The target is diphthamide biosynthesis protein 3 from Basidiomycota.

Target sequence: MPRPNYYDEVELEDMSYDEERDLFHYPCPCGDRFEITRIQLKDAEDVARCPSCSLIIRVVFDPLDFEEDDDVAPASQIATSATPVAQAA

Starting antibody Fv, with heavy (HC) and light (LC) chains each numbered sequentially: VH: EVQLVESGGGLVQPGGSLRLSCAASGFTINDGIIHWVRQAPGKGLEWVASIFLKVGGTYYADSVKGRFTISADTSKNTAYLQMNSLRAEDTAVYYCARSSPFFGEIGPHAFDYWGQGTLVTVSS VL: DIQMTQSPSSLSASVGDRVTITCRASQSISYRLAWYQQKPGKAPKLLIYSATSLQSGVPSRFSGSRSGTDFTLTISSLQPEDFATYYCQQVNITTLRITFGQGTKVEIK

Co-folded model of the target and the binder:
Amino acid sequence: MPRPNYYDEVELEDMSYDEERDLFHYPCPCGDRFEITRIQLKDAEDVARCPSCSLIIRVVFDPLDFEEDDDVAPASQIATSATPVAQAA
Amino acid sequence: EVQLVESGGGLVQPGGSLRLSCAASGFTINDGIIHWVRQAPGKGLEWVASIFLKVGGTYYADSVKGRFTISADTSKNTAYLQMNSLRAEDTAVYYCARSSPFFGEIGPHAFDYWGQGTLVTVSS
Amino acid sequence: DIQMTQSPSSLSASVGDRVTITCRASQSISYRLAWYQQKPGKAPKLLIYSATSLQSGVPSRFSGSRSGTDFTLTISSLQPEDFATYYCQQVNITTLRITFGQGTKVEIK
Repeated sequence: MPRPNYYDEVELEDMSYDEERDLFHYPCPCGDRFEITRIQLKDAEDVARCPSCSLIIRVVFDPLDFEEDDDVAPASQIATSATPVAQAA
Repeated sequence: EVQLVESGGGLVQPGGSLRLSCAASGFTINDGIIHWVRQAPGKGLEWVASIFLKVGGTYYADSVKGRFTISADTSKNTAYLQMNSLRAEDTAVYYCARSSPFFGEIGPHAFDYWGQGTLVTVSS
Repeated sequence: DIQMTQSPSSLSASVGDRVTITCRASQSISYRLAWYQQKPGKAPKLLIYSATSLQSGVPSRFSGSRSGTDFTLTISSLQPEDFATYYCQQVNITTLRITFGQGTKVEIK
């Protein structure tokens, strides 16, 4: 598989955070910004994209910074929680 | 093999105009960023202008903004520097150089290939 | 604009000496610094990119380091072909404006 043509690699700590949109952004040479959401980072995505041009950057980050959801129940616990309530009884 | 060849330098009077060319081979200029860097006799390197064709961007040092125009002709794989309202302090060897804007080992911020330069002399 | 303060402006050294050249950026530039070597009458040649990475074909006696906004080029054992002028260079990724240090001339003692 060919590697993506990243414009640059950027460390997440060098990006700015937008609380209202829950995303990180970094200036693009086209005049707009590269963007990547917190949800994308939690999903282990590492590509920030510019909405105005075709450039992309690779975001370098520590996945452990997004382990706040490590306590989320496994899929088996979710399935157990979906067990029907017999009280209809 | 990547090569950059500058041409168009010469002697010009103050207030005059000159156009420099940077002919590229071994890569397509639409896939790179082309820079002009000048060096006055006995002095250091000074960035002049850059063109990033992929995003349509042109960028200028404050010392030349409004007087110089960087452009390119992709069919000739050549970048140009149009220099107007020339001053004695514009006297220098003018180099063109390339950075690679796409992800790789070097990235967009270092100039991995340079031409050999063309001399511009602005003298009355 | 980001200023690059390079020091020293010149130095004299003997073959075999360890040579250290520094550049200081006026604000953070992350790792986006390059070092170039220029010999008289020639175009500059890239030595180091991304502050510490050695360009292909450059001898391993050249190395770069970073501490905050302070950047260092080191030649561990100076060779006769290393007598040249050295420049650091940054790119402001936001504005794409570029600044060079004023240069360091390395001369034979």

All structures and binding effects here are computed predictions, not measurements.

LC R32 forms a salt bridge with target D8 and a hydrogen bond to the E9 backbone. How does LC R32K alter the interaction? The predicted interaction is essentially unaltered, and the starting design remains the reference. Lysine keeps the salt bridge but loses the hydrogen bond, suggesting that the positive charge matters more.

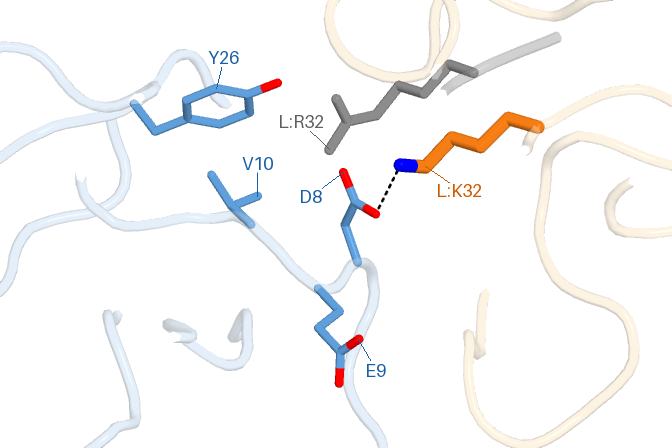
LC R32K near target D8 and E9, with the old side chain gray, the new one orange and target residues blue. Dashes in these pictures mark polar contacts in a single prediction; the discussion ignores those that don't recur across predictions.

Suppose a mutant combines HC F103E, LC S30T and LC L96Y. HC F103 lies against target Y6 and E9 and bonds backbone to backbone with Y6, LC S30 has no stable contact, and LC L96 rests on target P29. Is that an upgrade? No, it is predicted to be a wash, and the reference stands. HC E103 loses its hold, while LC T30 reaches target D14 and LC Y96 bonds to the target P27 backbone and meets C28 and P29. Gains and losses may cancel.

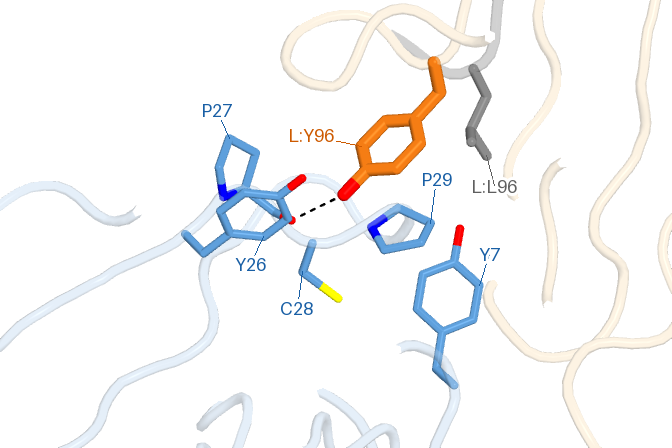
LC L96Y beside target P27, C28 and P29.

HC Y59 hydrogen-bonds to the target P29 backbone, and HC P101 sits against target Y7. With HC Y59T and HC P101G, does binding go down? Yes, predicted binding drops, and both are discarded. The mutant has no reliable pose. Threonine may be too short for the bond and glycine may loosen the loop, but their effects cannot be separated.

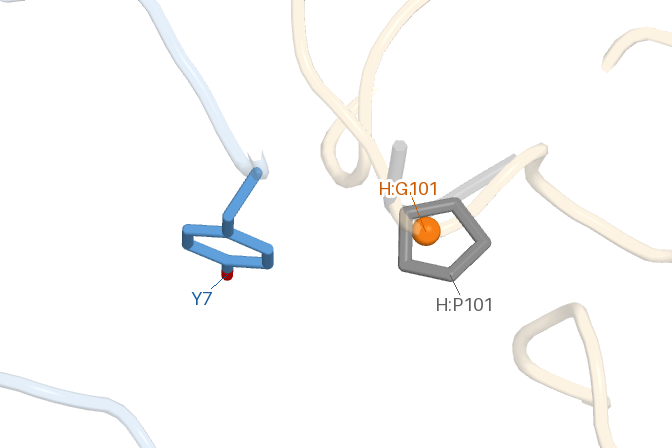
HC P101G near target Y7, with the mutant overlaid on the reference pose.

LC S30 has no lasting contact, while LC I93 leans on target Y7 and Y26. What do LC S30K and LC I93V do to the interaction? They enhance it in the prediction, and this mutant becomes the reference. LC K30 forms salt bridges with target E11 and D14, and LC V93 rests on Y7 with a backbone hydrogen bond to it. A positive charge plausibly suits this acidic patch, though neither replacement is tested alone.

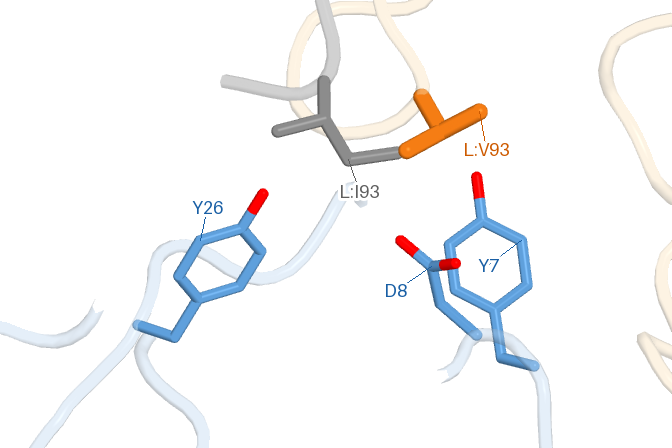
LC I93V among target Y7, D8 and Y26.

HC V55 now touches target C30 and L55, HC F103 lies along target Y6, D8 and E9, and LC V93 holds target Y7. Would HC V55Y, HC F103R and LC V93M be an upgrade? No, they are a large predicted downgrade, and none is kept. No dependable pose emerges. Crowding by the tyrosine is one possibility, but any of the three could be responsible.

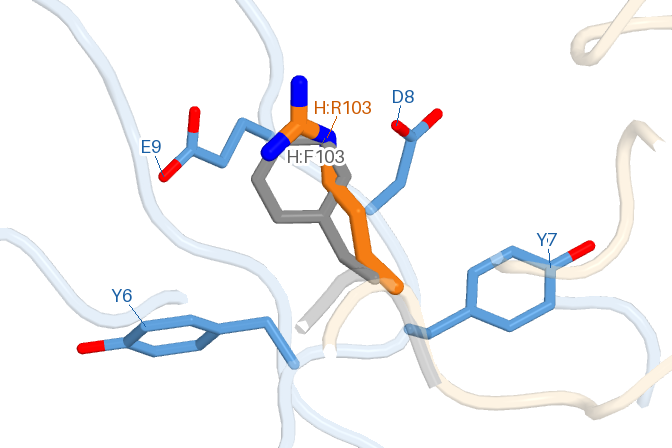
HC F103R beside target Y6, Y7, D8 and E9.

HC V55 nestles against target C30 and L55, and LC Y31 hydrogen-bonds to target D8. Does binding fall with HC V55F and LC Y31M? Yes, predicted binding falls sharply, so the reference stays. The model cannot place this mutant with confidence. Methionine lacks the tyrosine's hydroxyl, and a second setback involving a ring at HC 55 hints at limited room there.

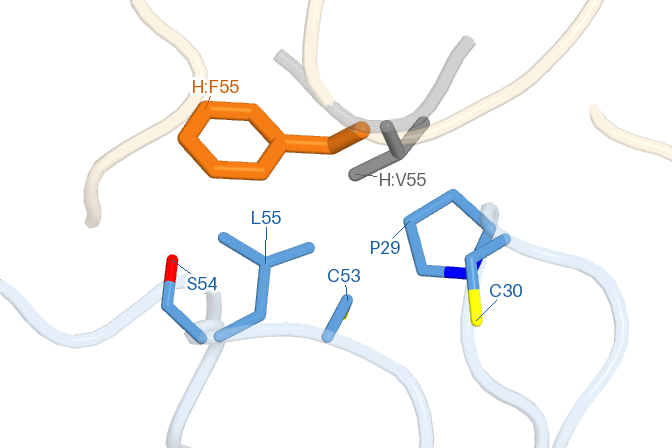
HC V55F near target P29, C30, C53 and L55.

HC K54 only grazes target S54 and L55, while LC V93 contacts target Y7. How do HC K54S and LC V93I affect the interaction? They leave it about the same in the model and are not adopted. HC S54 makes no stable contact, and LC I93 keeps the hold on Y7 and adds target D8. Either branched residue seems to fit, which indirectly points to LC K30 as the source of the earlier gain.

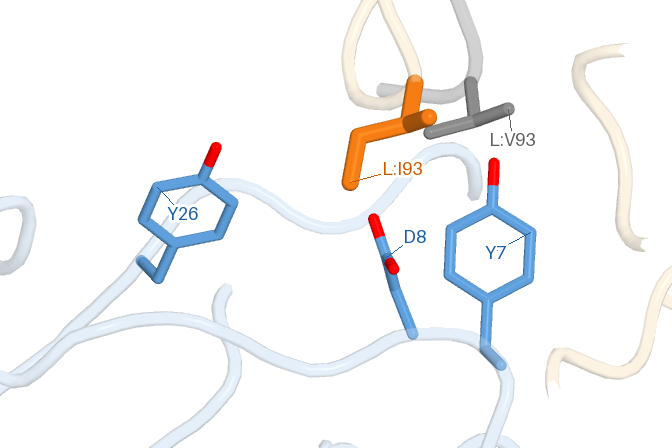
LC V93I beside target Y7, D8 and Y26.

HC F102 rests against target N5. Would swapping in HC F102W be an upgrade? No, the prediction is more of a wash, and phenylalanine stays. Tryptophan keeps N5 and also reaches target L55, so a larger ring apparently fits without adding much.

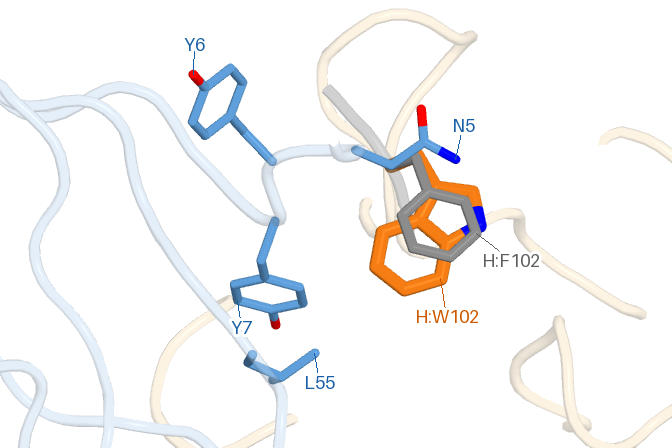
HC F102W near target N5, Y6, Y7 and L55.

HC F52 spans target Y7, P29 and L55, and LC T94 lies against target Y26 and P27. If HC F52I and LC T94S go in, does binding go down? Yes, it is predicted to drop steeply, and both are set aside. No trustworthy pose is found. Each replacement trims nonpolar surface, and isoleucine may fail to span what the ring does, though the blame cannot be divided.

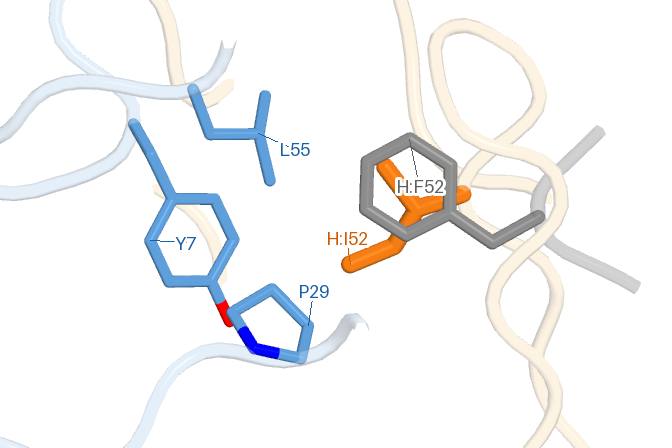
HC F52I among target Y7, P29 and L55.

HC P101 and HC P108 both press on target Y7, and LC Y31 bonds to target D8. What becomes of the interaction with HC P101T, HC P108K and LC Y31D? It is greatly diminished in the prediction, leaving the reference in place. The pose is uncertain. Aspartate could repel D8, and losing both prolines could reshape the loop that meets Y7.

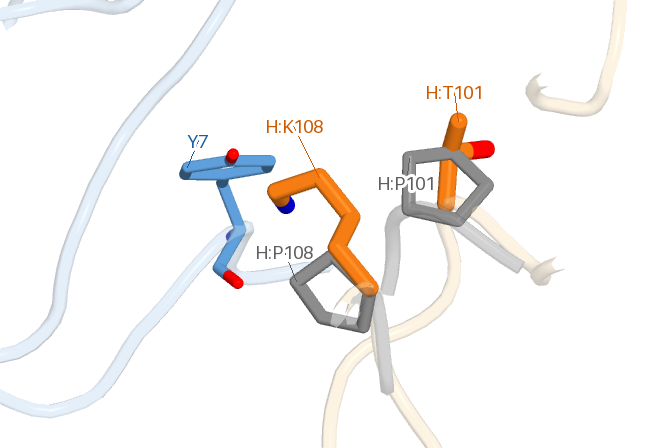
HC P108K and HC P101T near target Y7, with the mutant overlaid on the reference pose.

LC V93 sits on target Y7 and makes a backbone hydrogen bond with it. Is LC V93K an upgrade? No, it is a predicted downgrade, and valine stays. Lysine keeps that bond and adds a salt bridge to target D8 and a hydrogen bond to Y26, but no longer packs against Y7. The new polar contacts may not repay the lost packing and the cost of partly burying a charge.

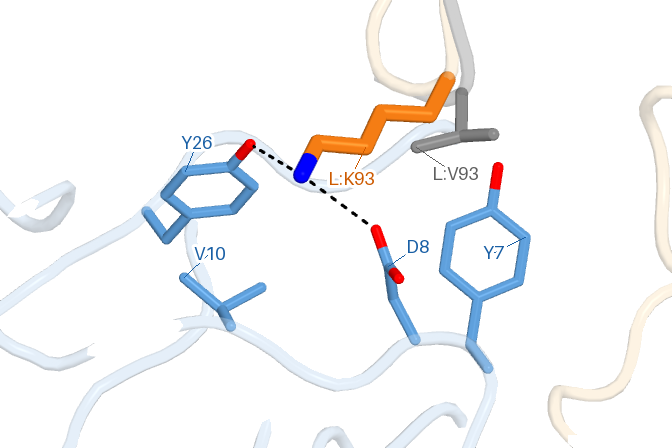
LC V93K among target Y7, D8, V10 and Y26.

HC F103 pairs its backbone with that of target Y6 and touches Y6, D8 and E9. Does HC F103I lower binding? No, predicted binding goes up, and the mutant becomes the reference. Isoleucine keeps the backbone bond and the packing on Y6 and D8. Elsewhere, LC R32 bonds to the target E9 backbone, and HC P101 eases off target Y7. A beta-branched residue may favor the extended backbone pairing, but the contacts alone do not explain the gain.

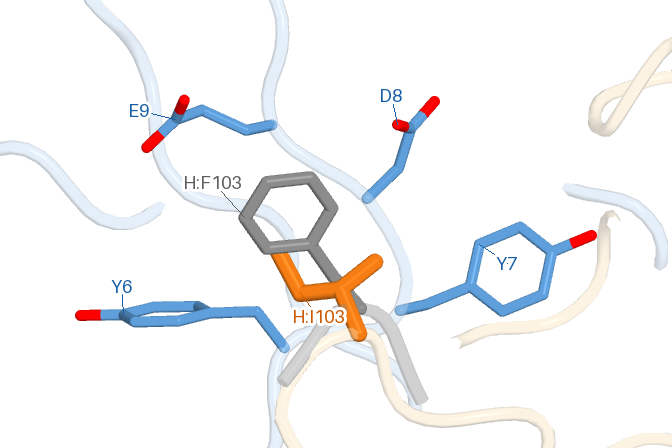
HC F103I beside target Y6, Y7, D8 and E9.

HC V55 meets target C30, C53 and L55, HC F102 touches target N5, and LC L96 skims target Y7 and P29. How do HC V55I, HC F102Y and LC L96M change the interaction? The modelled interaction is enhanced, and all three enter the reference. HC I55 extends to target P29 as HC F52 loses that contact, while the other two keep their predecessors' partners. Slightly more aliphatic bulk may fill this patch better, although the credit belongs to the set.

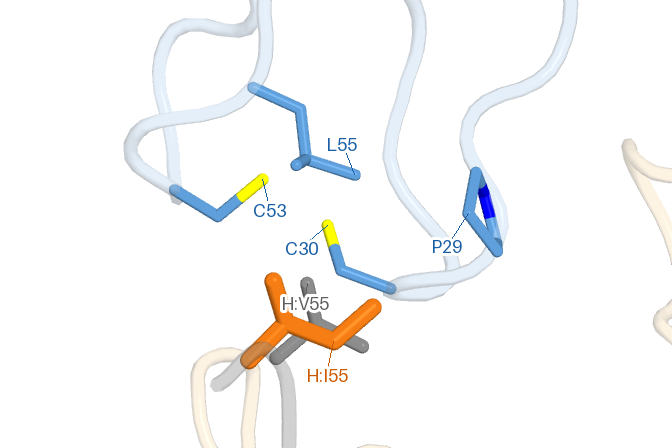
HC V55I against target P29, C30, C53 and L55.

HC P101 now only brushes target Y6 and Y7, and LC I98 has no stable target contact. Would HC P101I with LC I98V be an upgrade? Yes, a predicted upgrade, and both are carried forward. HC I101 still touches lightly, now also at target L55, LC V98 stays out of contact, and HC Y102 gains target Y6. With so little direct change, the benefit may come from how the loops settle.

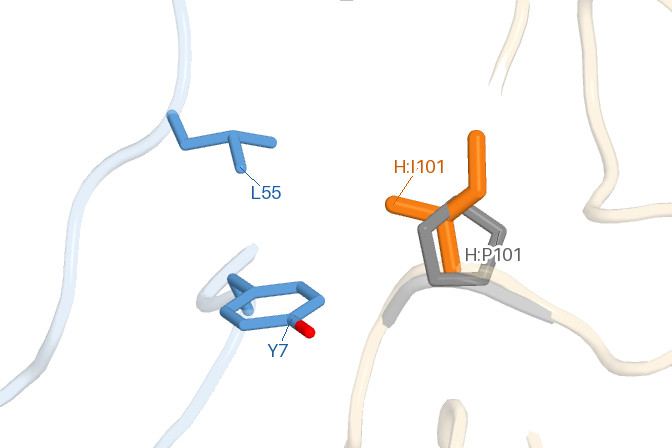
HC P101I near target Y7 and L55.

HC Y102 covers target N5 and Y6, while HC I103 lies along target Y6, D8 and E9 with a backbone bond to Y6. Does binding go down with HC Y102W and HC I103N? Yes, it drops in the prediction, and neither is kept. The backbone bond survives, but HC W102 packs only against N5 and HC N103 only against D8. Both give up packing on Y6, a likely cause. Tryptophan's earlier neutrality casts suspicion on asparagine, though the background differs.

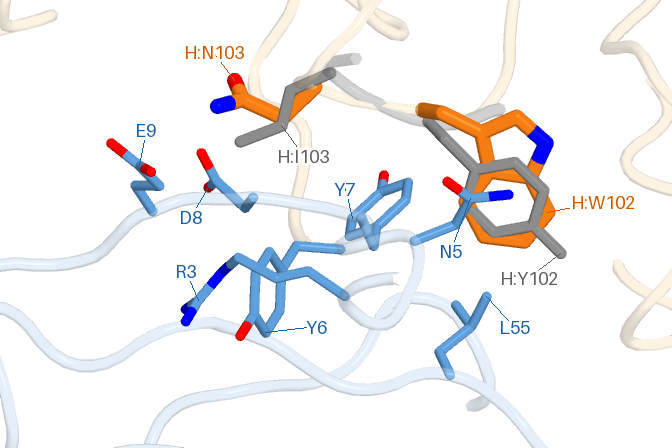
HC I103N and HC Y102W near target N5, Y6, D8 and E9.

The best design carries HC V55I, P101I, F102Y and F103I with LC S30K, I93V, L96M and I98V. It has a confidently modelled interface and is predicted to bind far better than the start.

Final sequence: VH: EVQLVESGGGLVQPGGSLRLSCAASGFTINDGIIHWVRQAPGKGLEWVASIFLKIGGTYYADSVKGRFTISADTSKNTAYLQMNSLRAEDTAVYYCARSSIYIGEIGPHAFDYWGQGTLVTVSS VL: DIQMTQSPSSLSASVGDRVTITCRASQSIKYRLAWYQQKPGKAPKLLIYSATSLQSGVPSRFSGSRSGTDFTLTISSLQPEDFATYYCQQVNVTTMRVTFGQGTKVEIK

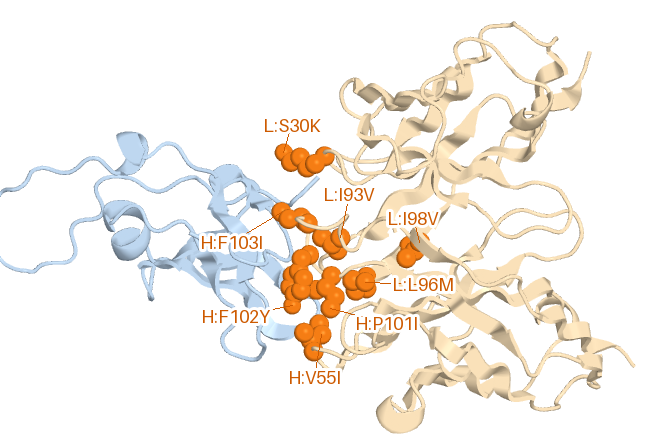
The final complex, with the target pale blue, the binder pale orange and side chains that differ from the start as orange spheres.

For this target, the predictions favor nonpolar cover over Y6, Y7 and the patch around P29 and L55, with positive charges facing the acidic residues. Target Y6 takes an aromatic at HC 102 and isoleucine at HC 103, which also supplies a backbone hydrogen bond. Target Y7 is held by HC F52, HC P108 and a branched nonpolar residue at LC 93. HC I55 covers target P29, C30, C53 and L55, HC Y59 bonds to the P29 backbone, and LC T94 and LC M96 cover target Y26, P27 and P29. Lysine at LC 30 meets target E11 and D14, and arginine or lysine at LC 32 meets D8.

The predictions most directly disfavor lysine at LC 93, despite its added polar contacts. On the weaker evidence of combined replacements, they also argue against rings at HC 55, asparagine or arginine at HC 103, shrinking HC F52, HC Y59 or LC T94, and replacing HC P108 or LC Y31.